# Side-chain edits in a minibinder against ribosome-binding factor A

The target was ribosome-binding factor A from a Gammaproteobacteria bacterium.

Target sequence: MYSQDFSRSDRLSDQIRTEISAILREEVKDPRLKGLTIIKVKLSKDIKQAFIFFSAFNSFSEIKLEDVFIGLSKAKGFIRKLLGQRLKVKRIPELFFETDEINF

Starting binder sequence: PSPNDIRRAELEREINRLEAEFTRTVARKLSLVDEVFELIERAKAAKARGDDAEAARLEARIDALKQEVKALSDRIFQIFERIAALFREKSAL

Predicted structure:
């Protein structure tokens, strides 16, 4: 089988992952969000919501995951605003953060 | 207000309720994950000092919490899917 083209949704999901990663690295100063990794993004069918999976496993801080989530929740509006500027679109998805990494 | 206006308002209220539930459910999951990590470290310390009974009790609690974390993960995805479905219905009005 030939390489299947990424769907438009899959390409946008990867672009959102990349841009949110850059925003977190470059624009967000909250120390709770240092070392945060965006693992993947799943978009709703109409591309109006983004389900964003993060990991803080590579952080050497003793910051609890619940505190990371509080920091993300506080930064969500700022992140969404910058994402809109970087994607150059009129409508950006609403952001829903959740962890991907549950292996113990 | 039109029937569509009434339905739109109902959908907005339900979406808001589900978004709050999503946030609470993620926060609860992460609190439990943080606890699992703490208990793992305590179980290691108990083993290192030879307290096998304490290590066994901690491991049983870890297993119970892991199961709850998995159930919350499933619930979180279900809430997200419901939110997305309600937004689609609202867009179709």
């Amino acid at each position: 089988m030939y390489s299947q083209d990424f769907s438009r949704s899959d390409r946008l999901s990867d672009q959102i992952r990349t841009e949110i990663s850059a925003i977190l690295r470059e624009e967000v100063k909250d120390p709770r969000l240092k070392g945060l990794t965006i693992i993947k993004v799943k978009l709703s069918k109409d591309i109006k919501q983004a389900f964003i999976f993060f990991s803080a496993f590579n952080s050497f801080s003793e910051i609890k995951l619940e505190d990371v989530f509080i920091g993300l929740s506080k930064a969500k509006g700022f992140i969404r605003k910058l994402l809109g500027q970087r994607l150059k679109v009129k409508r950006i998805p609403e952001l829903f953060f959740e962890t991907d990494e549950i292996n113990f | 207000p039109s029937p569509n206006d009434i339905r739109r308002a109902e959908l907005e209220r339900e979406i808001n309720r589900l978004e709050a539930e999503f946030t609470r459910t993620v926060a609860r999951k992460l609190s439990l994950v943080d606890e699992v990590f703490e208990l793992i470290e305590r179980a290691k310390a108990a083993k290192a000092r030879g307290d096998d009974a304490e290590a066994a009790r901690l491991e049983a609690r870890i297993d119970a919490l892991k199961q709850e974390v998995k159930a919350l993960s499933d619930r979180i995805f279900q809430i997200f899917e419901r939110i997305a479905a309600l937004f689609r219905e609202k867009s179709a009005l």

All structures here were predicted, and every verdict on binding was computed from their interfaces rather than measured.

## F22H, K66F and R88L

In the starting design, the first reference, binder Phe22 lay against target Phe51, Phe96 and Phe97. Binder Lys66 touched target Phe104, and binder Arg88 met target Lys45 and Asp46. The mutant ranked far worse and could not be placed reliably on the target. Putting polar histidine into an aromatic cluster was a plausible cause, though the other edits may have contributed.

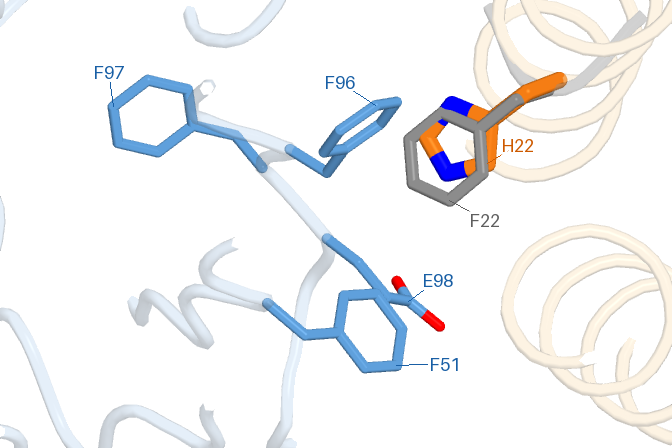
F22H, overlaid on the reference pose near target Phe51, Phe96 and Phe97, with the old side chain gray, the new one orange and target residues blue. Throughout, dashed lines are the polar contacts of just the one model drawn; the description keeps to bonds found in a majority of the models.

## L30W, V33M and D34I

All three original residues, on the binder's first helix, touched target Leu65. Leu30 also reached target Glu66, Phe69 and Thr99, while Asp34 hydrogen-bonded to the target backbone. This mutant was a far poorer predicted binder. No dependable pose emerged, perhaps because tryptophan was too large for the space leucine had filled.

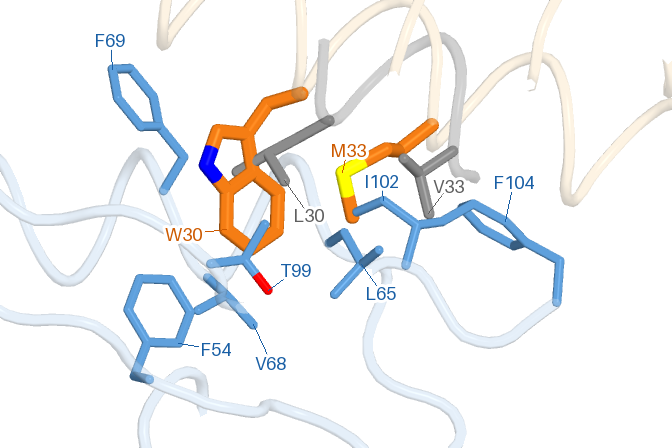
L30W and V33M among target residues including Leu65, Phe69 and Phe104.

## E19K and F77W

Binder Glu19 rested against target Phe96, and binder Phe77, on the second helix, against target Phe51. The mutant ranked better and became the reference. Lys19 kept the old contact and formed a salt bridge with target Glu94, while Trp77 spanned target Phe51 and Lys42. Both the charge reversal near an acid and the broader ring could have helped, but neither was tested alone.

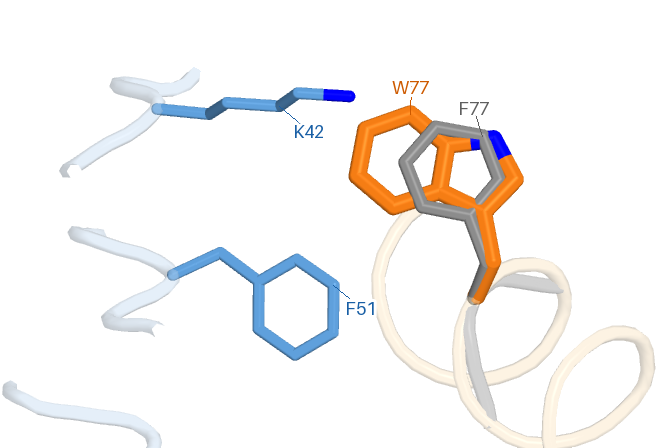
F77W beside target Lys42 and Phe51.

## K19D, F22Y and A27I

Binder Lys19 paired with target Glu94, binder Phe22 occupied the aromatic cluster, and binder Ala27 touched target Phe69. Replacing them gave a far poorer predicted binder. Asp19 lost the salt bridge and only grazed target Phe96. Tyr22 hydrogen-bonded to the backbone of target Phe97 and Ile27 reached target Glu66, but binder Thr23 left target Phe69. The lost charge pair and the cost of burying a hydroxyl may have outweighed the additions.

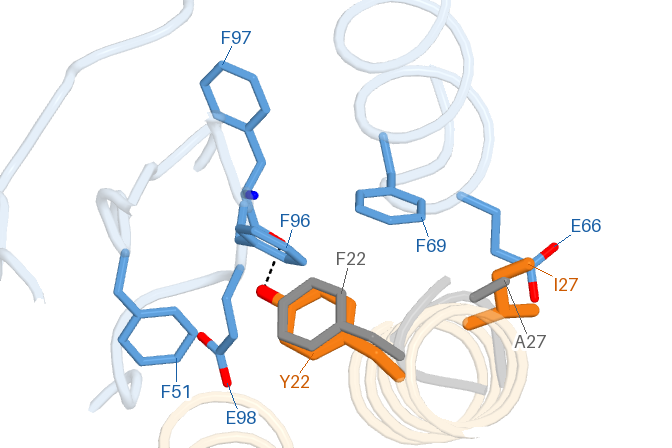
F22Y and A27I with target Phe51, Glu66, Phe69, Phe96 and Phe97.

## F22P, I76A and R88K

Binder Phe22 and Ile76 shared target Phe51, while binder Arg88 lay along target Lys45 and Asp46. The mutant ranked far worse. It adopted a different pose, with Pro22 against target Phe104, Ala76 skimming target Glu101 and Lys88 lacking a lasting partner. Removing two large nonpolar side chains probably undermined the original fit, and proline may also have distorted the helix.

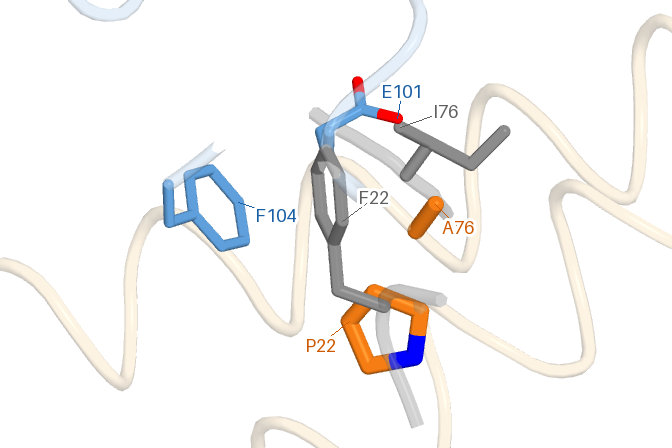
F22P and I76A near target Glu101 and Phe104, with the reference binder overlaid on the mutant's pose.

## S31P, F80H and F87R

Binder Phe80 covered target Gln49, Ala50, Phe51 and Phe96. Binder Phe87 also met Gln49, whereas binder Ser31 hardly reached target Glu66. The result was a far poorer predicted binder, without a trustworthy pose. Proline within a helix interrupts backbone hydrogen bonding, and histidine offers less nonpolar surface than phenylalanine, so either could have been responsible.

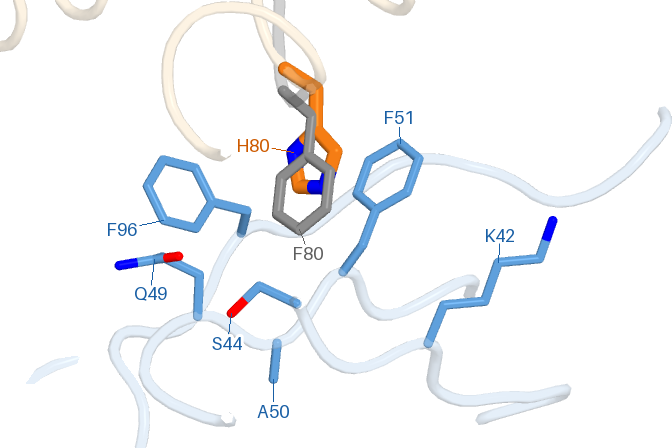
F80H, overlaid on the reference pose beside target Gln49, Ala50, Phe51 and Phe96.

## K29L, S31V and V36F

Binder Lys29 formed a salt bridge with target Glu98 and a hydrogen bond with target Thr99. Binder Ser31 brushed target Glu66, and binder Val36 touched target Phe104. This combination ranked far worse, and its placement was uncertain. Leucine could make neither of lysine's polar interactions, a likely cost, and the larger residue at binder position 36 may have added crowding.

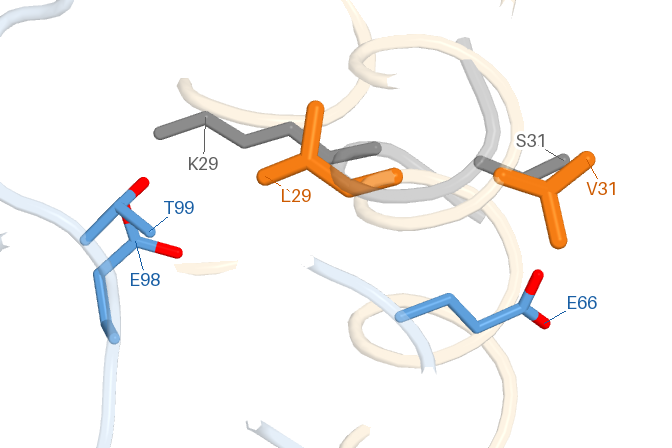
K29L and S31V, overlaid on the reference pose with target Glu66, Glu98 and Thr99.

## A27N, F37M and K66I

In the reference, binder Ala27 met target Phe69, binder Phe37 touched target Phe57 and Phe104, and binder Lys66 also touched Phe104. The mutant was a far poorer predicted binder. Asn27 and Ile66 retained their partners, but Met37 kept only target Phe57, and binder Asp34 no longer nestled against target Leu65. These modest changes did not readily explain so large a drop.

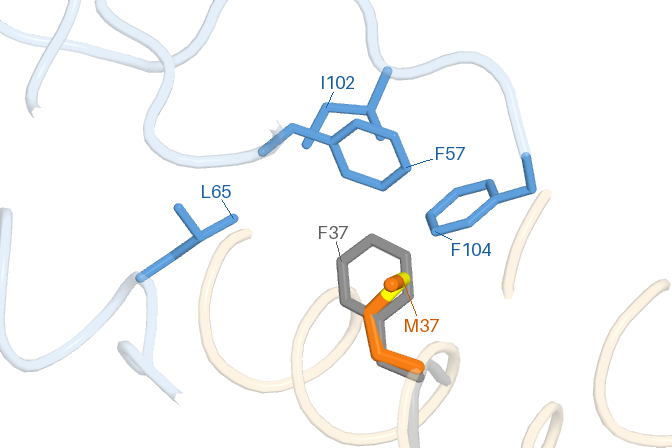
F37M among target Phe57, Leu65, Ile102 and Phe104.

## L30K, A84Y and R88H

Binder Leu30 sat among target Leu65, Glu66, Phe69 and Thr99. On the binder's second helix, Ala84 lightly contacted target Ser44 and Gln49, and Arg88 bordered target Lys45 and Asp46. With these edits the design ranked far worse and had no well-defined pose. A charge in leucine's largely nonpolar site was probably costly, although tyrosine might also have lacked room.

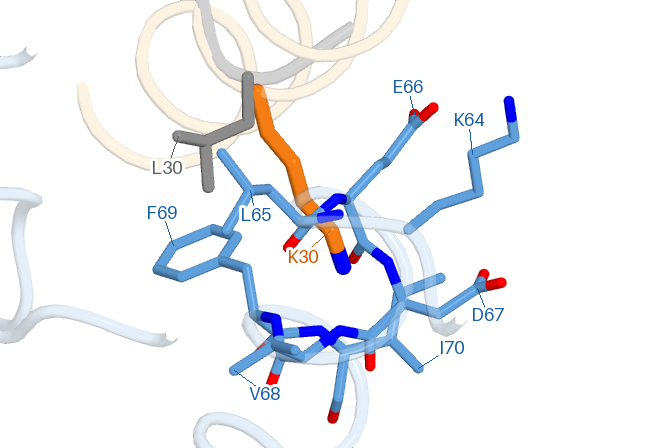
L30K, overlaid on the reference pose near target Leu65, Glu66 and Phe69.

## E12Q and F87V

Binder Glu12 had no consistent partner on the target, and binder Phe87 leaned on target Gln49. The pair of edits produced a better predicted binder, and both were carried forward. Val87 touched target Lys48 as well as Gln49, while Gln12 remained unengaged. Binder Lys19 also settled against target Glu94. Valine may have fitted this edge more easily, or removing a negative charge may have helped indirectly.

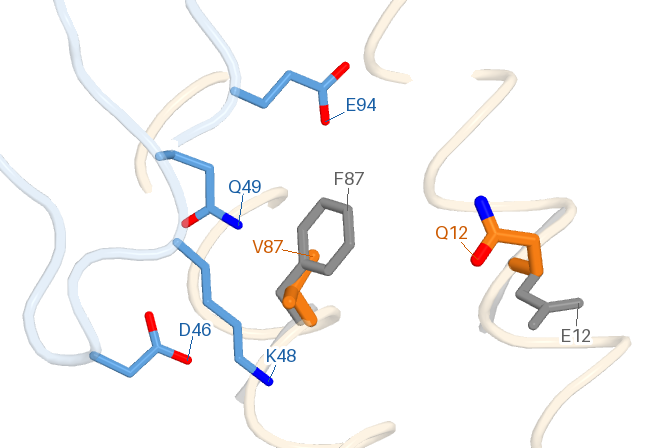
F87V and E12Q with target Asp46, Lys48, Gln49 and Glu94.

## F22L, I40V and F80Y

Binder Phe22 and Phe80 both engaged target Phe51 and Phe96, and binder Ile40 touched target Phe104. The mutant ranked far worse, with no reliable placement. Although each edit was chemically conservative, losing one ring and adding a hydroxyl to another may have spoiled a closely fitted aromatic cluster.

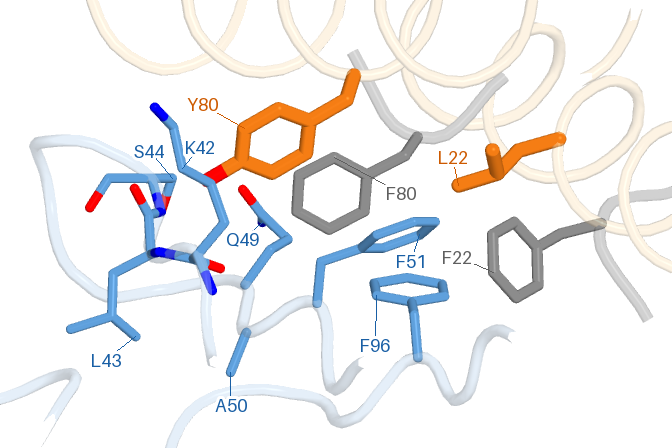
F80Y and F22L near target Gln49, Ala50, Phe51 and Phe96.

## D34A and D63N

Binder Asp34 touched target Lys64 and Leu65 and hydrogen-bonded to the backbone of Leu65 and Glu66, close to the latter's negative charge. Binder Asp63 made no persistent contact. The mutant ranked about the same, so the reference stayed. Neither new residue held on to the target, and binder Ala27 lost target Phe69. Relief of charge repulsion may have offset the missing hydrogen bonds.

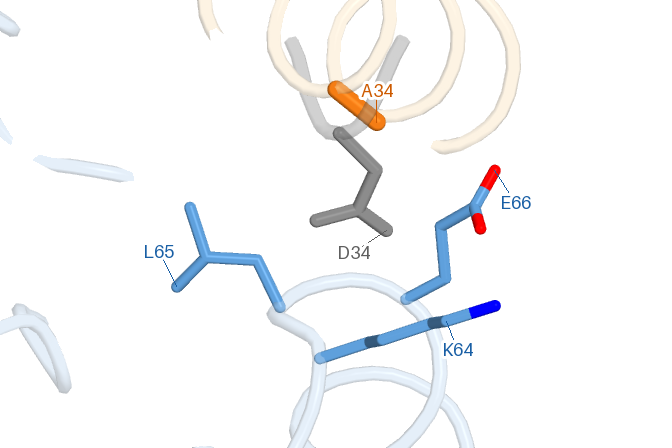
D34A beside target Lys64, Leu65 and Glu66.

## V33I and F37I

Binder Val33 and Phe37 both contacted target Ile102 and Phe104, with Val33 also reaching target Leu65. Predicted binding was essentially unchanged, and the edits were not kept. Ile33 preserved valine's contacts, whereas Ile37 only skirted target Ser59 and Phe104. This suggested that a ring at binder position 37 was dispensable.

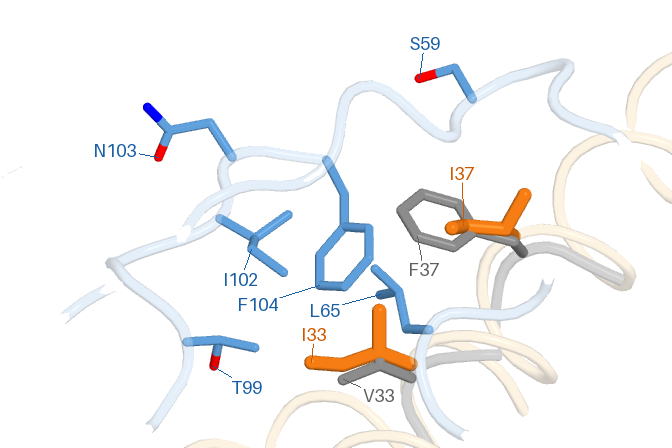
V33I and F37I with target Ser59, Leu65, Ile102 and Phe104.

## A27R, L30V and F37R

Binder Ala27 and Leu30 shared target Phe69, while binder Phe37 lay against target Ile102 and Phe104. This mutant was a better predicted binder and became the reference. Arg27 kept target Phe69 and formed a salt bridge with target Glu66, Arg37 paired with target Glu101, and Val30 retained all of leucine's partners. Matching the target's acidic residues was a likely benefit, though the edits' separate effects were unresolved.

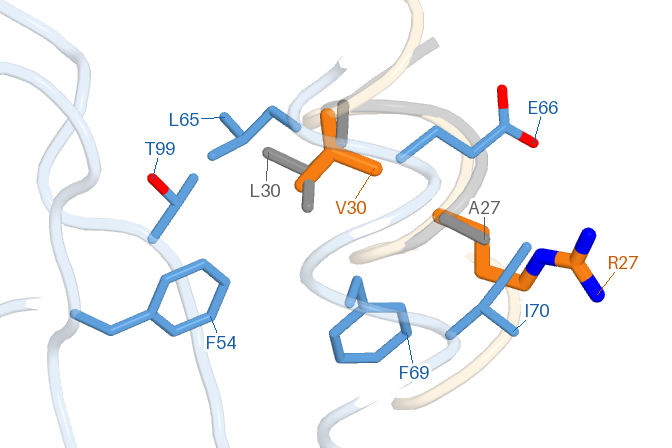
L30V and A27R near target Leu65, Glu66, Phe69 and Thr99.

## F22Y, D34E and F80W

Binder Phe22 and Phe80 faced the target's aromatic strands, and binder Asp34 hydrogen-bonded to the backbone of target Leu65 and Glu66. The mutant ranked far worse. Tyr22 again bonded to the backbone of target Phe97, Trp80 extended to target Leu43 and Ser44, and Glu34 kept the backbone bond to target Leu65. However, binder Thr23 lost target Phe69, binder Val26 lost target Glu98, and binder Arg27 lost its salt bridge. The bulkier aromatics may have gained local contacts by displacing the first helix.

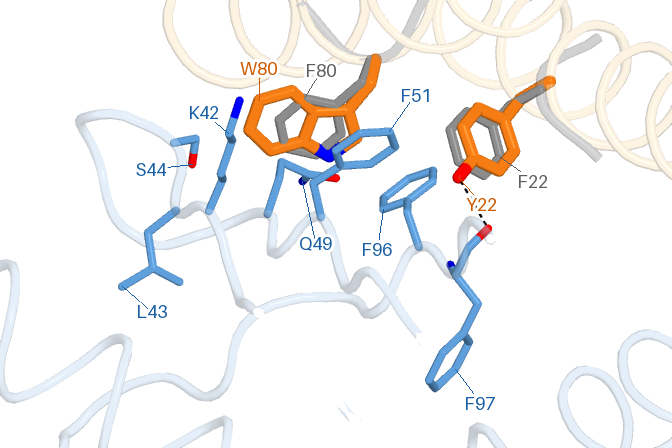
F80W and F22Y with target Leu43, Ser44, Phe51, Phe96 and Phe97.

## T23W and V87A

Binder Thr23 touched target Phe69, and binder Val87 met target Lys48 and Gln49. The mutant ranked roughly level with the reference, which was retained. Trp23 stayed on target Phe69 and hydrogen-bonded to target Ser73, while Ala87 scarcely reached target Gln49. A gain at one site may have cancelled a loss at the other, or both may have mattered little.

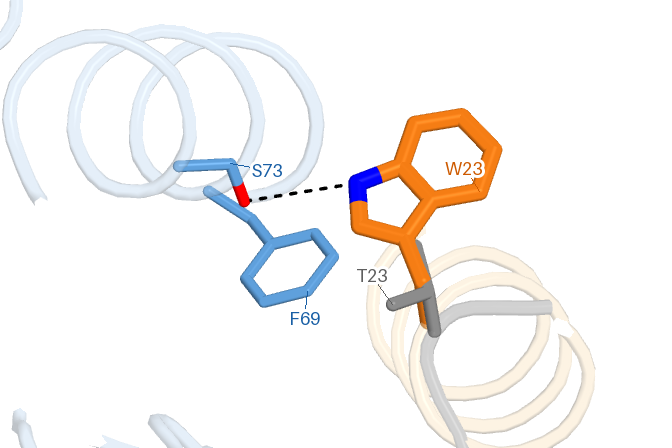
T23W beside target Phe69 and Ser73.

## R27F and A84T

Binder Arg27 paired with target Glu66 and rested on target Phe69, while binder Ala84 lay at the fringe of target Ser44 and Gln49. The mutant was a comparable predicted binder and was not adopted. Phe27 lay across target Glu66, Phe69 and Ile70, Thr84 made fuller contact with alanine's neighbors, and binder Ser31 hydrogen-bonded to target Glu66. These additions plausibly compensated for the lost salt bridge.

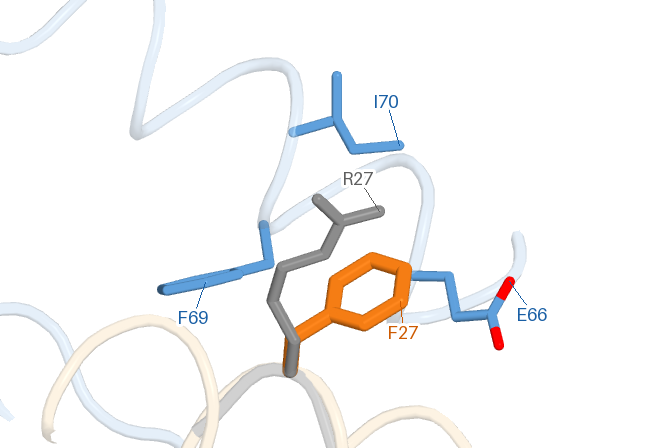
R27F with target Glu66, Phe69 and Ile70.

## D34Q and V36I

Binder Asp34 held the backbone of target Leu65 and Glu66, and binder Val36 touched target Phe104. The ranking hardly moved, leaving the reference in place. Gln34 touched target Lys64 and kept the bond to target Leu65, while Ile36 remained against target Phe104. As with alanine earlier, aspartate appeared replaceable at binder position 34.

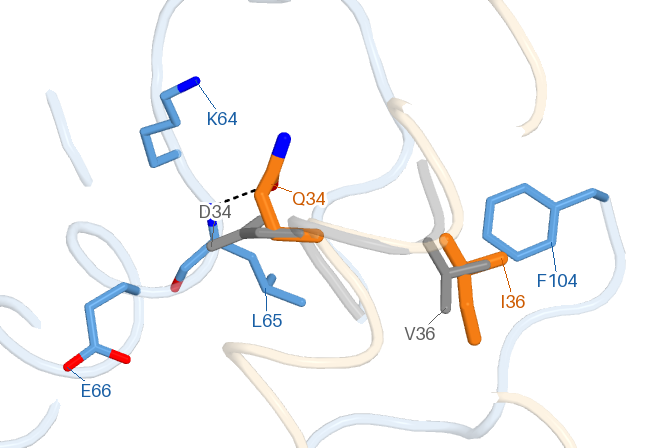
D34Q and V36I near target Lys64, Leu65, Glu66 and Phe104.

## The final design and the target's preferences

The best design overall was the A27R, L30V and F37R mutant, which also carried E12Q, E19K, F77W and F87V. It ranked far better than the start, and its interface was predicted with confidence.

Final binder sequence: PSPNDIRRAELQREINRLKAEFTRTVRRKVSLVDEVRELIERAKAAKARGDDAEAARLEARIDALKQEVKALSDRIWQIFERIAALVREKSAL

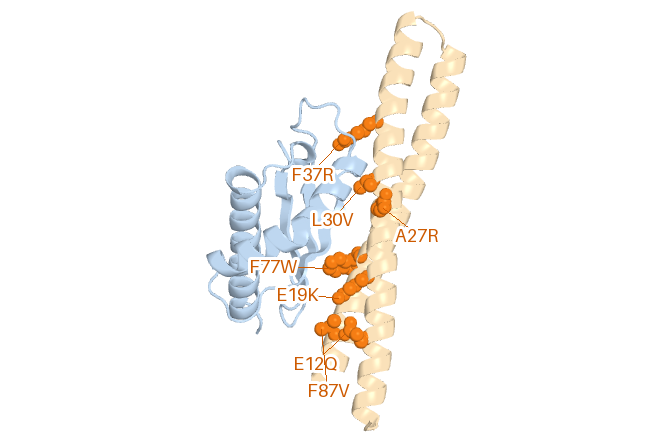
The final complex, with the target pale blue, the binder pale orange and side chains that differ from the start as orange spheres.

The predictions favored phenylalanine at binder positions 22 and 80, set against target Phe51 and Phe96 and flanked by binder Ile76, Trp77 and Ile83. Every mutant that altered either ring ranked far worse, although each carried other edits too. A second nonpolar patch, around target Leu65 and Phe69, suited leucine or valine at binder position 30. Valine or isoleucine at binder positions 33 and 36 covered target Phe104.

Around these patches, the predictions favored positive side chains facing acids: binder Lys19, Arg27, Lys29 and Arg37 paired with target Glu94, Glu66, Glu98 and Glu101, respectively. Binder position 27 also accepted phenylalanine, and positions 23, 34 and 87 allowed some variety.

The choices to avoid, as inferred from combined edits, were proline within the first helix, a charged or very bulky residue at binder position 30, removal of the lysines at 19 and 29, and changes in size or polarity at 22 and 80, even when these added contacts in the model.